Client: This site on a bacterial NadR/Ttd14 AAA domain-containing protein mixes arginines and glutamates with aromatic and aliphatic side chains. How can a nanobody cover the greasy parts without burying charges unpaired?

The target sequence: MAQPVKIGSRLVIVTGGPGSGKSSLAAALADAGFRTMPEAGRGIIRDQVAIGGAALPWADQNAFADLMLSWDLRSYREAQAAAEIGIVFFDRGIPDVIGYLQLSGLPVPPQVQRAAEMFRYNNRVFIAPPWPEIFTQDSERKQTIEEAEATYHAMADVYTGLGYELVTLPRLPVAERAAFVLSTCA

The starting nanobody: QVQLQESGGGLVQAGGSLRLSCAASGRTDDVVRMGWFRQAPGKEREFVAAIFLDNGRTKYVDSVKGRFTISRDNSKNTVYLEMNSLKPEDTAVYYCGAYDPGYYYRSDFDYMTYWGQGTQVTVSS

The two are predicted to dock like this:
Amino acid sequence: MAQPVKIGSRLVIVTGGPGSGKSSLAAALADAGFRTMPEAGRGIIRDQVAIGGAALPWADQNAFADLMLSWDLRSYREAQAAAEIGIVFFDRGIPDVIGYLQLSGLPVPPQVQRAAEMFRYNNRVFIAPPWPEIFTQDSERKQTIEEAEATYHAMADVYTGLGYELVTLPRLPVAERAAFVLSTCA
Amino acid sequence: QVQLQESGGGLVQAGGSLRLSCAASGRTDDVVRMGWFRQAPGKEREFVAAIFLDNGRTKYVDSVKGRFTISRDNSKNTVYLEMNSLKPEDTAVYYCGAYDPGYYYRSDFDYMTYWGQGTQVTVSS
Repeated sequence: MAQPVKIGSRLVIVTGGPGSGKSSLAAALADAGFRTMPEAGRGIIRDQVAIGGAALPWADQNAFADLMLSWDLRSYREAQAAAEIGIVFFDRGIPDVIGYLQLSGLPVPPQVQRAAEMFRYNNRVFIAPPWPEIFTQDSERKQTIEEAEATYHAMADVYTGLGYELVTLPRLPVAERAAFVLSTCA
Repeated sequence: QVQLQESGGGLVQAGGSLRLSCAASGRTDDVVRMGWFRQAPGKEREFVAAIFLDNGRTKYVDSVKGRFTISRDNSKNTVYLEMNSLKPEDTAVYYCGAYDPGYYYRSDFDYMTYWGQGTQVTVSS
């Protein structure tokens, strides 16, 4: 990098639906020595269950989304410090909270919208497309594929609506996906 | 990817006991809940019991409360279903399931991301 680097340009999102290989890619980037920030929902679910909280997708979905925003804001601040050293990859970001609310049929609160507008990532957002060839279950496979496509389209719409450019991850083995991401970020 | 392997099924007389085991392998760090479901011939698969792996909280279907106990091995990714006072109505294929919320934040509590192949339990009268 020959020019002064804005910290936001080093904060790179990977988004997409379930069953798309997103977590394997995050692990490969971490193995390659890059800082990675985990998605918010898994951590919140673990914590809320442990403490008997109701901020869960099967209970209070609005409270769950509020915690995801708070988690993602914390992750953003931590990543800013790490980004002085190198690129930081995010497994989802603040705009994914908007996508979750929309997929859940819930209104998007003004503070979530404002956070997505204020806390910017690299303009290029990697999106993992649905990968139906890796699903092998019978009746649940069709429903799972439909949900994966709905999530993919919701996230794509949210990120493009916020002015990001989507870069579709190739359907390739994880090492080649990681190489694609790193070459695109150079 | 998480693989689930059930064991411990078999034939038992009414009033007897069985203990089912389910061993999880692969990328198990992200699994937050495991559970048991059962399916009798010609019927839909039904929820039996679940355990949250971090705090050990459990949930049971009403028909097994007081008779079945779900538990977890602290040193391994294995859950058990201790089945006591078995009735002929408990006859079914028992399936182990595991939930990874990174898949999709599901609003249906009994959703499972991964399934085992099942183990037969037969309770004779």

Consultant: We can compare each mutant with the parent, the best design so far. Every structure and binding verdict here is computed, not measured. Numbering is sequential along each chain, without an antibody scheme.

Initially, the binder's CDR1 meets target R42 and R46, while CDR2 lies against R46, V49, A50 and W58. In CDR3, binder Y105 sits among target E39, G41, P57, F64, M68 and Y100.

Client: With Y103S and Y105T in CDR3, would the binder hold on more firmly?

Consultant: No, the predicted hold is far weaker. In the parent, Y103 rests on target P18, while Y105 fills its pocket and hydrogen-bonds to target E39 and the G41 backbone. The mutant cannot be placed reliably. Small polar side chains probably cannot replace so much ring surface, though either loss could be responsible.

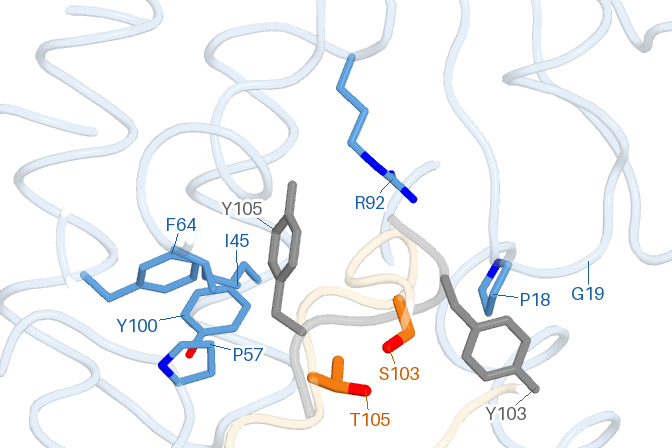
Y103S and Y105T laid onto the parent's pose near target P18, F64 and Y100, with old side chains gray, new ones orange and target residues blue. The close-ups each come from a single predicted structure, whose polar contacts are dashed; some don't hold up in repeat predictions, and the text doesn't count them.

Client: What do D29N in CDR1 and S107N in CDR3 do to binding?

Consultant: They greatly weaken predicted binding. Binder D29 makes a backbone hydrogen bond with target R46, and binder S107 only grazes target P57, W58 and Q61. No dependable pose emerges for the mutant. Losing negative charge near an arginine may matter, but these contacts do not explain so large a drop.

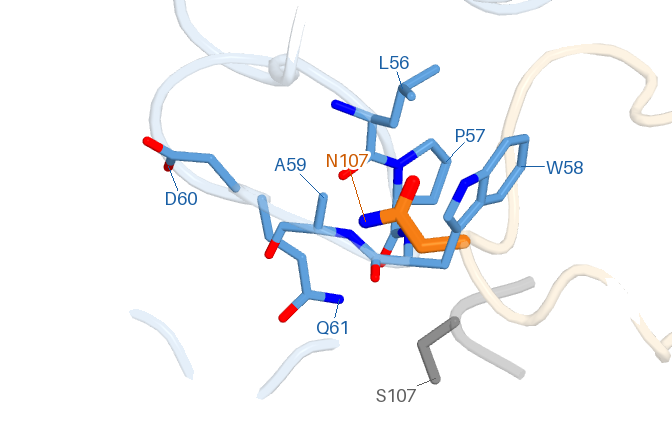
S107N laid onto the parent's pose beside target P57, W58 and Q61.

Client: Would D54Y in CDR2 and F109Y in CDR3 be worth keeping?

Consultant: No, computed binding declines sharply. Binder D54 forms a salt bridge with target R46, and binder F109 lies against target W58. Tyrosine cannot preserve that bridge, and at 109 it adds a hydroxyl to a nonpolar contact. Either could hurt, but the mutant's placement is too uncertain to say.

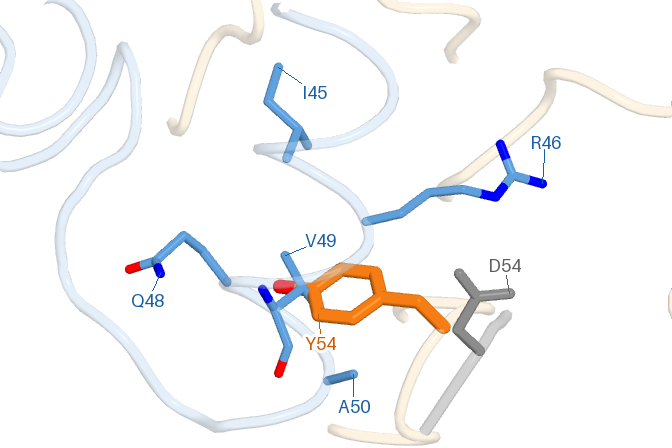
D54Y laid onto the parent's pose near target R46, V49 and A50.

Client: How do R106L and D108S in CDR3 affect recognition of the target?

Consultant: Predicted recognition improves, and this mutant becomes the parent. Binder R106 gives up a salt bridge with target E147, against which leucine now packs. Binder D108 has no lasting contact, whereas serine brushes target W58.

The pose also shifts. Binder Y104 leaves target P18 for the pocket lined by G41, I45 and F64. Binder Y105 loses target E39 and now lies against R92, Y100, L103, T151 and M155. The gain may come from this reseating of the rings, and neither mutation can take sole credit.

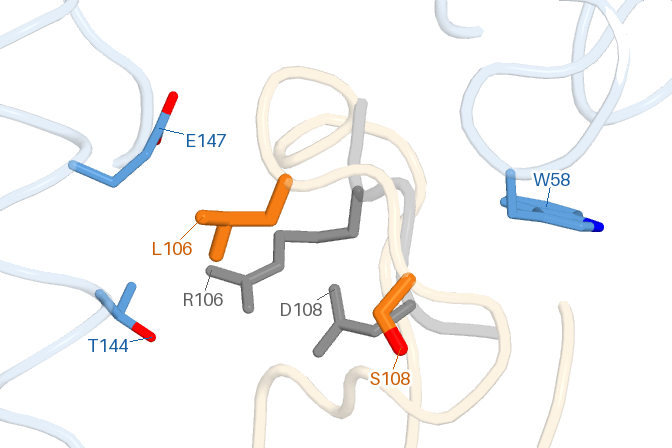
R106L and D108S with target W58, T144 and E147.

Client: Would Y104L and S108T give this parent a firmer grip?

Consultant: No, a much looser one is predicted. Binder Y104 packs against target G41, I45, F64, M68 and Y100, while binder S108 hardly reaches target W58. The mutant finds no convincing pose. Leucine is hydrophobic but shorter and not flat, so it may fit the pocket poorly, although threonine could contribute too.

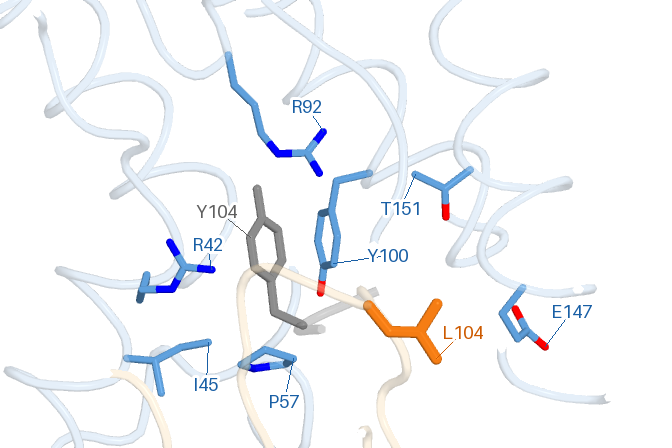
Y104L among target I45, P57, R92 and Y100.

Client: What happens to binding with Y104M and F109P?

Consultant: Modelled binding weakens greatly. Of the tyrosine's pocket contacts, binder M104 keeps only target F64, adding a backbone hydrogen bond with E147. Binder P109 still meets target W58, but binder Y105 loses target R92 and M155. A flexible chain seems a poor substitute for the ring, and proline may also distort the loop.

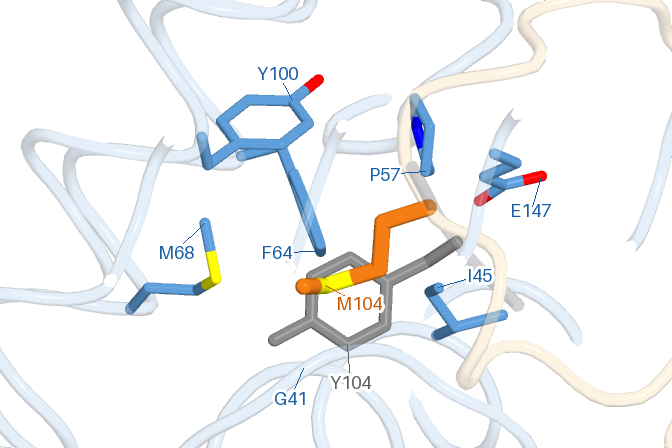
Y104M with target G41, I45, F64, Y100 and E147.

Client: Are Y99H and S108D in CDR3 worth adopting?

Consultant: No, expected binding falls steeply. Binder Y99 leans on target W58, which binder S108 also skims, and the mutant has no trustworthy placement. Histidine offers a smaller, more polar ring, while aspartate restores a charge nearby. Either might suit the tryptophan's broad face badly.

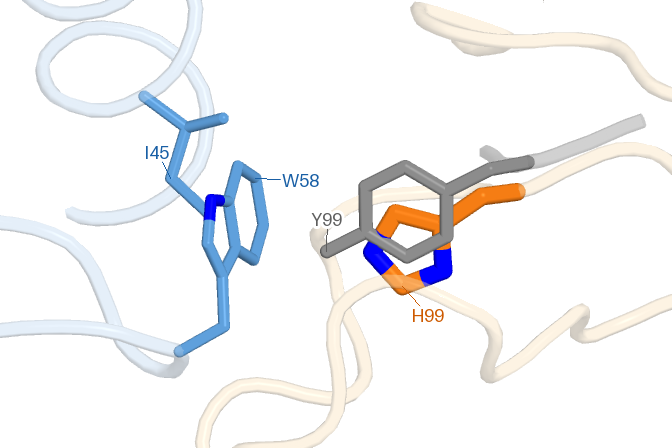
Y99H beside target I45 and W58.

Client: Can you explain the effect of S108Y and F109I on recognition?

Consultant: Recognition suffers badly in the prediction. Binder S108 lies at the edge of target W58, and binder F109 rests against it. Where the mutant sits is unclear. Tyrosine may crowd a spot that serine fits, and branched isoleucine may match the tryptophan less well than a flat ring does.

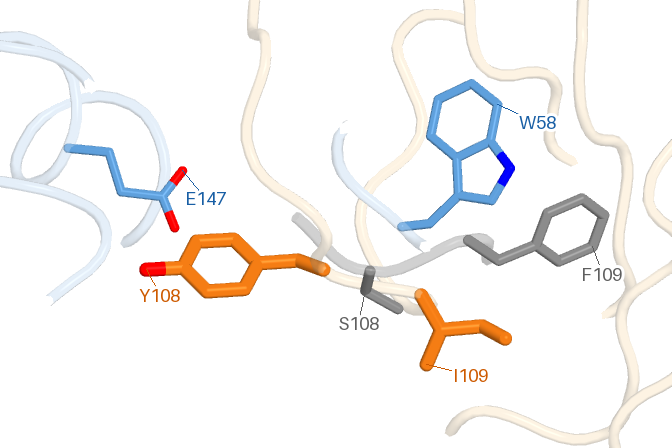
S108Y and F109I with target W58 and E147.

Client: Would the binder hold tighter with Y104H and T113F, both in CDR3?

Consultant: No, it is predicted to hold far less tightly. Binder Y104 fills the largely hydrophobic pocket around target I45 and F64, whereas binder T113 just reaches target R141. Without a reliable pose, the new contacts are unknown. Histidine may be too small and polar for that pocket, though the added phenylalanine could also interfere.

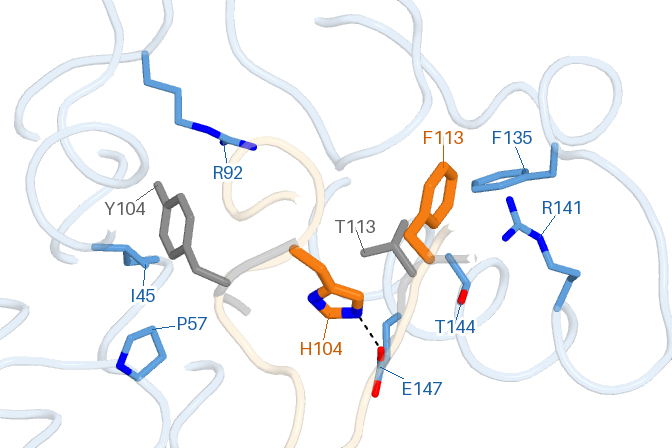
Y104H and T113F with target I45, P57, F135 and R141.

Client: What do S108G and Y114D in CDR3 do to binding?

Consultant: They weaken computed binding. Like serine, binder G108 only grazes target W58. Binder D114 gains a salt bridge with target R141 where tyrosine has no stable contact, and binder Y104 adds target P57. Those gains do not explain the decline; glycine may make the loop too flexible.

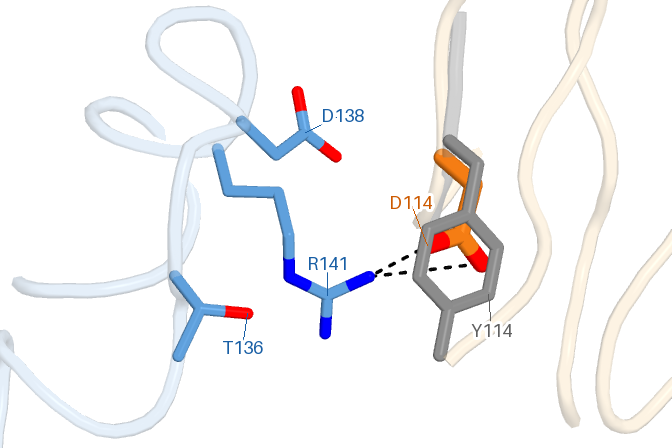
Y114D near target T136, D138 and R141.

Client: If S107W and S108R were adopted, would they be worth keeping?

Consultant: No, modelled binding declines. Binder W107 keeps serine's contact with target P57 and adds W58, while binder R108 brushes target Q143 instead of W58. Binder Y103 and Y104 gain contacts too. However, binder F109 loses target W58, and binder framework R45 loses its salt bridge with target E140. The added bulk may displace more useful interactions than it creates.

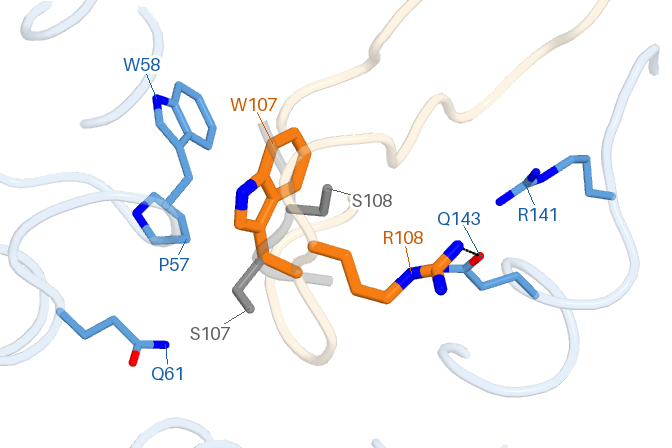
S107W and S108R with target P57, W58 and Q143.

Client: How does recognition respond to G102R and Y105F in CDR3?

Consultant: It is predicted to improve, and both mutations pass into the parent. Binder G102 skims target P18, E39 and R42. Arginine packs against R42 despite their like charges, and binder D100 loses its salt bridge to that residue. Binder F105 keeps the tyrosine's neighbours and adds packing and a backbone hydrogen bond with target E147. Binder D30, Y103 and Y104 also gain contacts, with target R46, E147 and P57 respectively. The extra contact may outweigh the electrostatic cost, but this pair does not show which mutation helps.

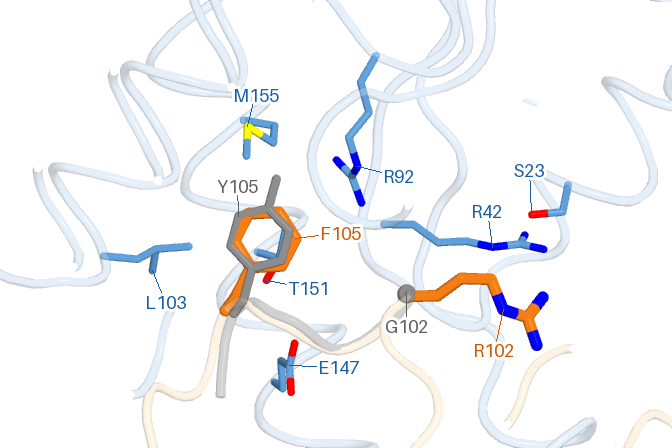
G102R and Y105F with target R42, R92, L103, E147 and M155.

Client: Would V32I in CDR1 and P101V in CDR3 make the hold firmer?

Consultant: Yes, the computed hold is firmer, and this mutant becomes the parent. Binder V101 lies against target R42 and I45, as proline does. Binder V32 packs against target R46, whereas isoleucine only brushes I45 and R46.

The gains appear elsewhere. Binder D30 trades its backbone hydrogen bond with target R46 for a salt bridge, and the charge of binder R102 no longer sits close to that of target R42. Binder Y104 gains target E39 and loses M68. The loops may be settling into a better arrangement of charges, through either mutation or both.

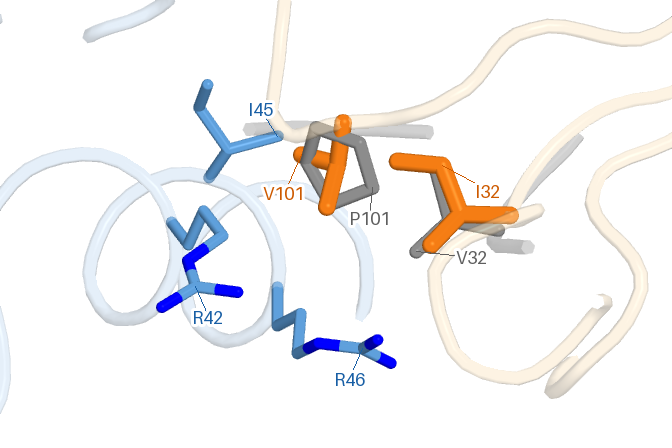
V32I and P101V beside target R42, I45 and R46.

Client: What do F105Y and L106K do to binding?

Consultant: Nothing notable; predicted binding holds steady, and the parent stays. Binder Y105 loses target R92 but keeps the ring's other contacts, including the backbone hydrogen bond with E147. Binder K106 lies against target E147 as leucine does, without forming a salt bridge. This suggests that the ring at 105 matters more than its hydroxyl, and that 106 serves mainly by packing.

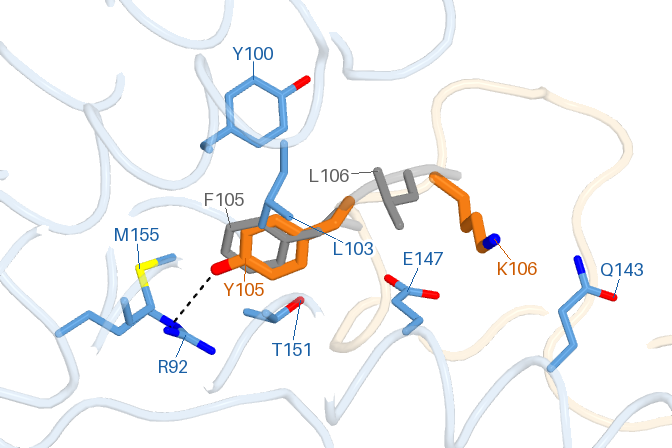
F105Y and L106K with target R92, Y100, E147 and M155.

Client: Would S108L and F109L be worth keeping?

Consultant: No, expected binding declines. Binder L108 grazes target W58 as serine does, and binder L109 takes the phenylalanine's place against it. Binder L106 even gains a backbone hydrogen bond with target E147. The contacts do not account for the loss, though leucine may cover the tryptophan less well than a ring.

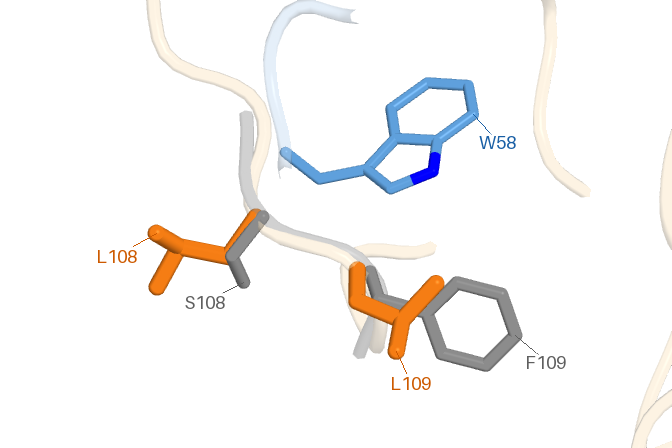
S108L and F109L beside target W58.

Client: Which design comes out best overall?

Consultant: The one carrying V32I, P101V, G102R, Y105F, R106L and D108S. It is predicted to bind far better than the starting nanobody, and its interface is modelled with confidence.

Its sequence: QVQLQESGGGLVQAGGSLRLSCAASGRTDDVIRMGWFRQAPGKEREFVAAIFLDNGRTKYVDSVKGRFTISRDNSKNTVYLEMNSLKPEDTAVYYCGAYDVRYYFLSSFDYMTYWGQGTQVTVSS

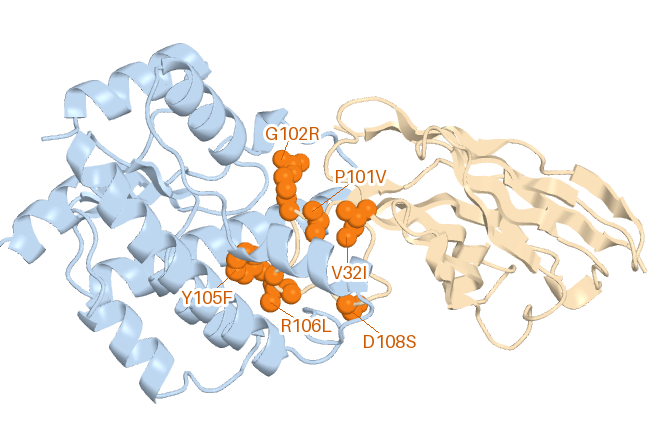
The whole final complex, with the target pale blue, the binder pale orange and the side chains that differ from the start as orange spheres.

Client: So what does this target want from a binder?

Consultant: The predictions favor two neighbouring rings in CDR3. Binder Y104 fills the pocket formed by target G41, I45, F64 and Y100 and hydrogen-bonds to E39. Phenylalanine or tyrosine at binder 105 covers target L103, T151 and M155. Target W58 appears best served by the aromatic binder residues Y99, F109 and F52, with a small, neutral serine at 108. Aliphatic packing seems to suit binder 101 and 106.

Around that core, the favored design pairs binder D30 with target R42 and R46, and binder R45 with target E140. Binder D29 makes a backbone hydrogen bond with target R46, and binder N55 and R57 hydrogen-bond to the backbone of target V49.

Because the mutations come in pairs, advice on single positions is inference. Still, the predictions argue against replacing binder Y104, Y99 or F109, stripping the rings from 103 and 105 together, or putting bulk or charge at 108. An added salt bridge is no guarantee of better predicted binding; keeping the rings seated appears to matter more.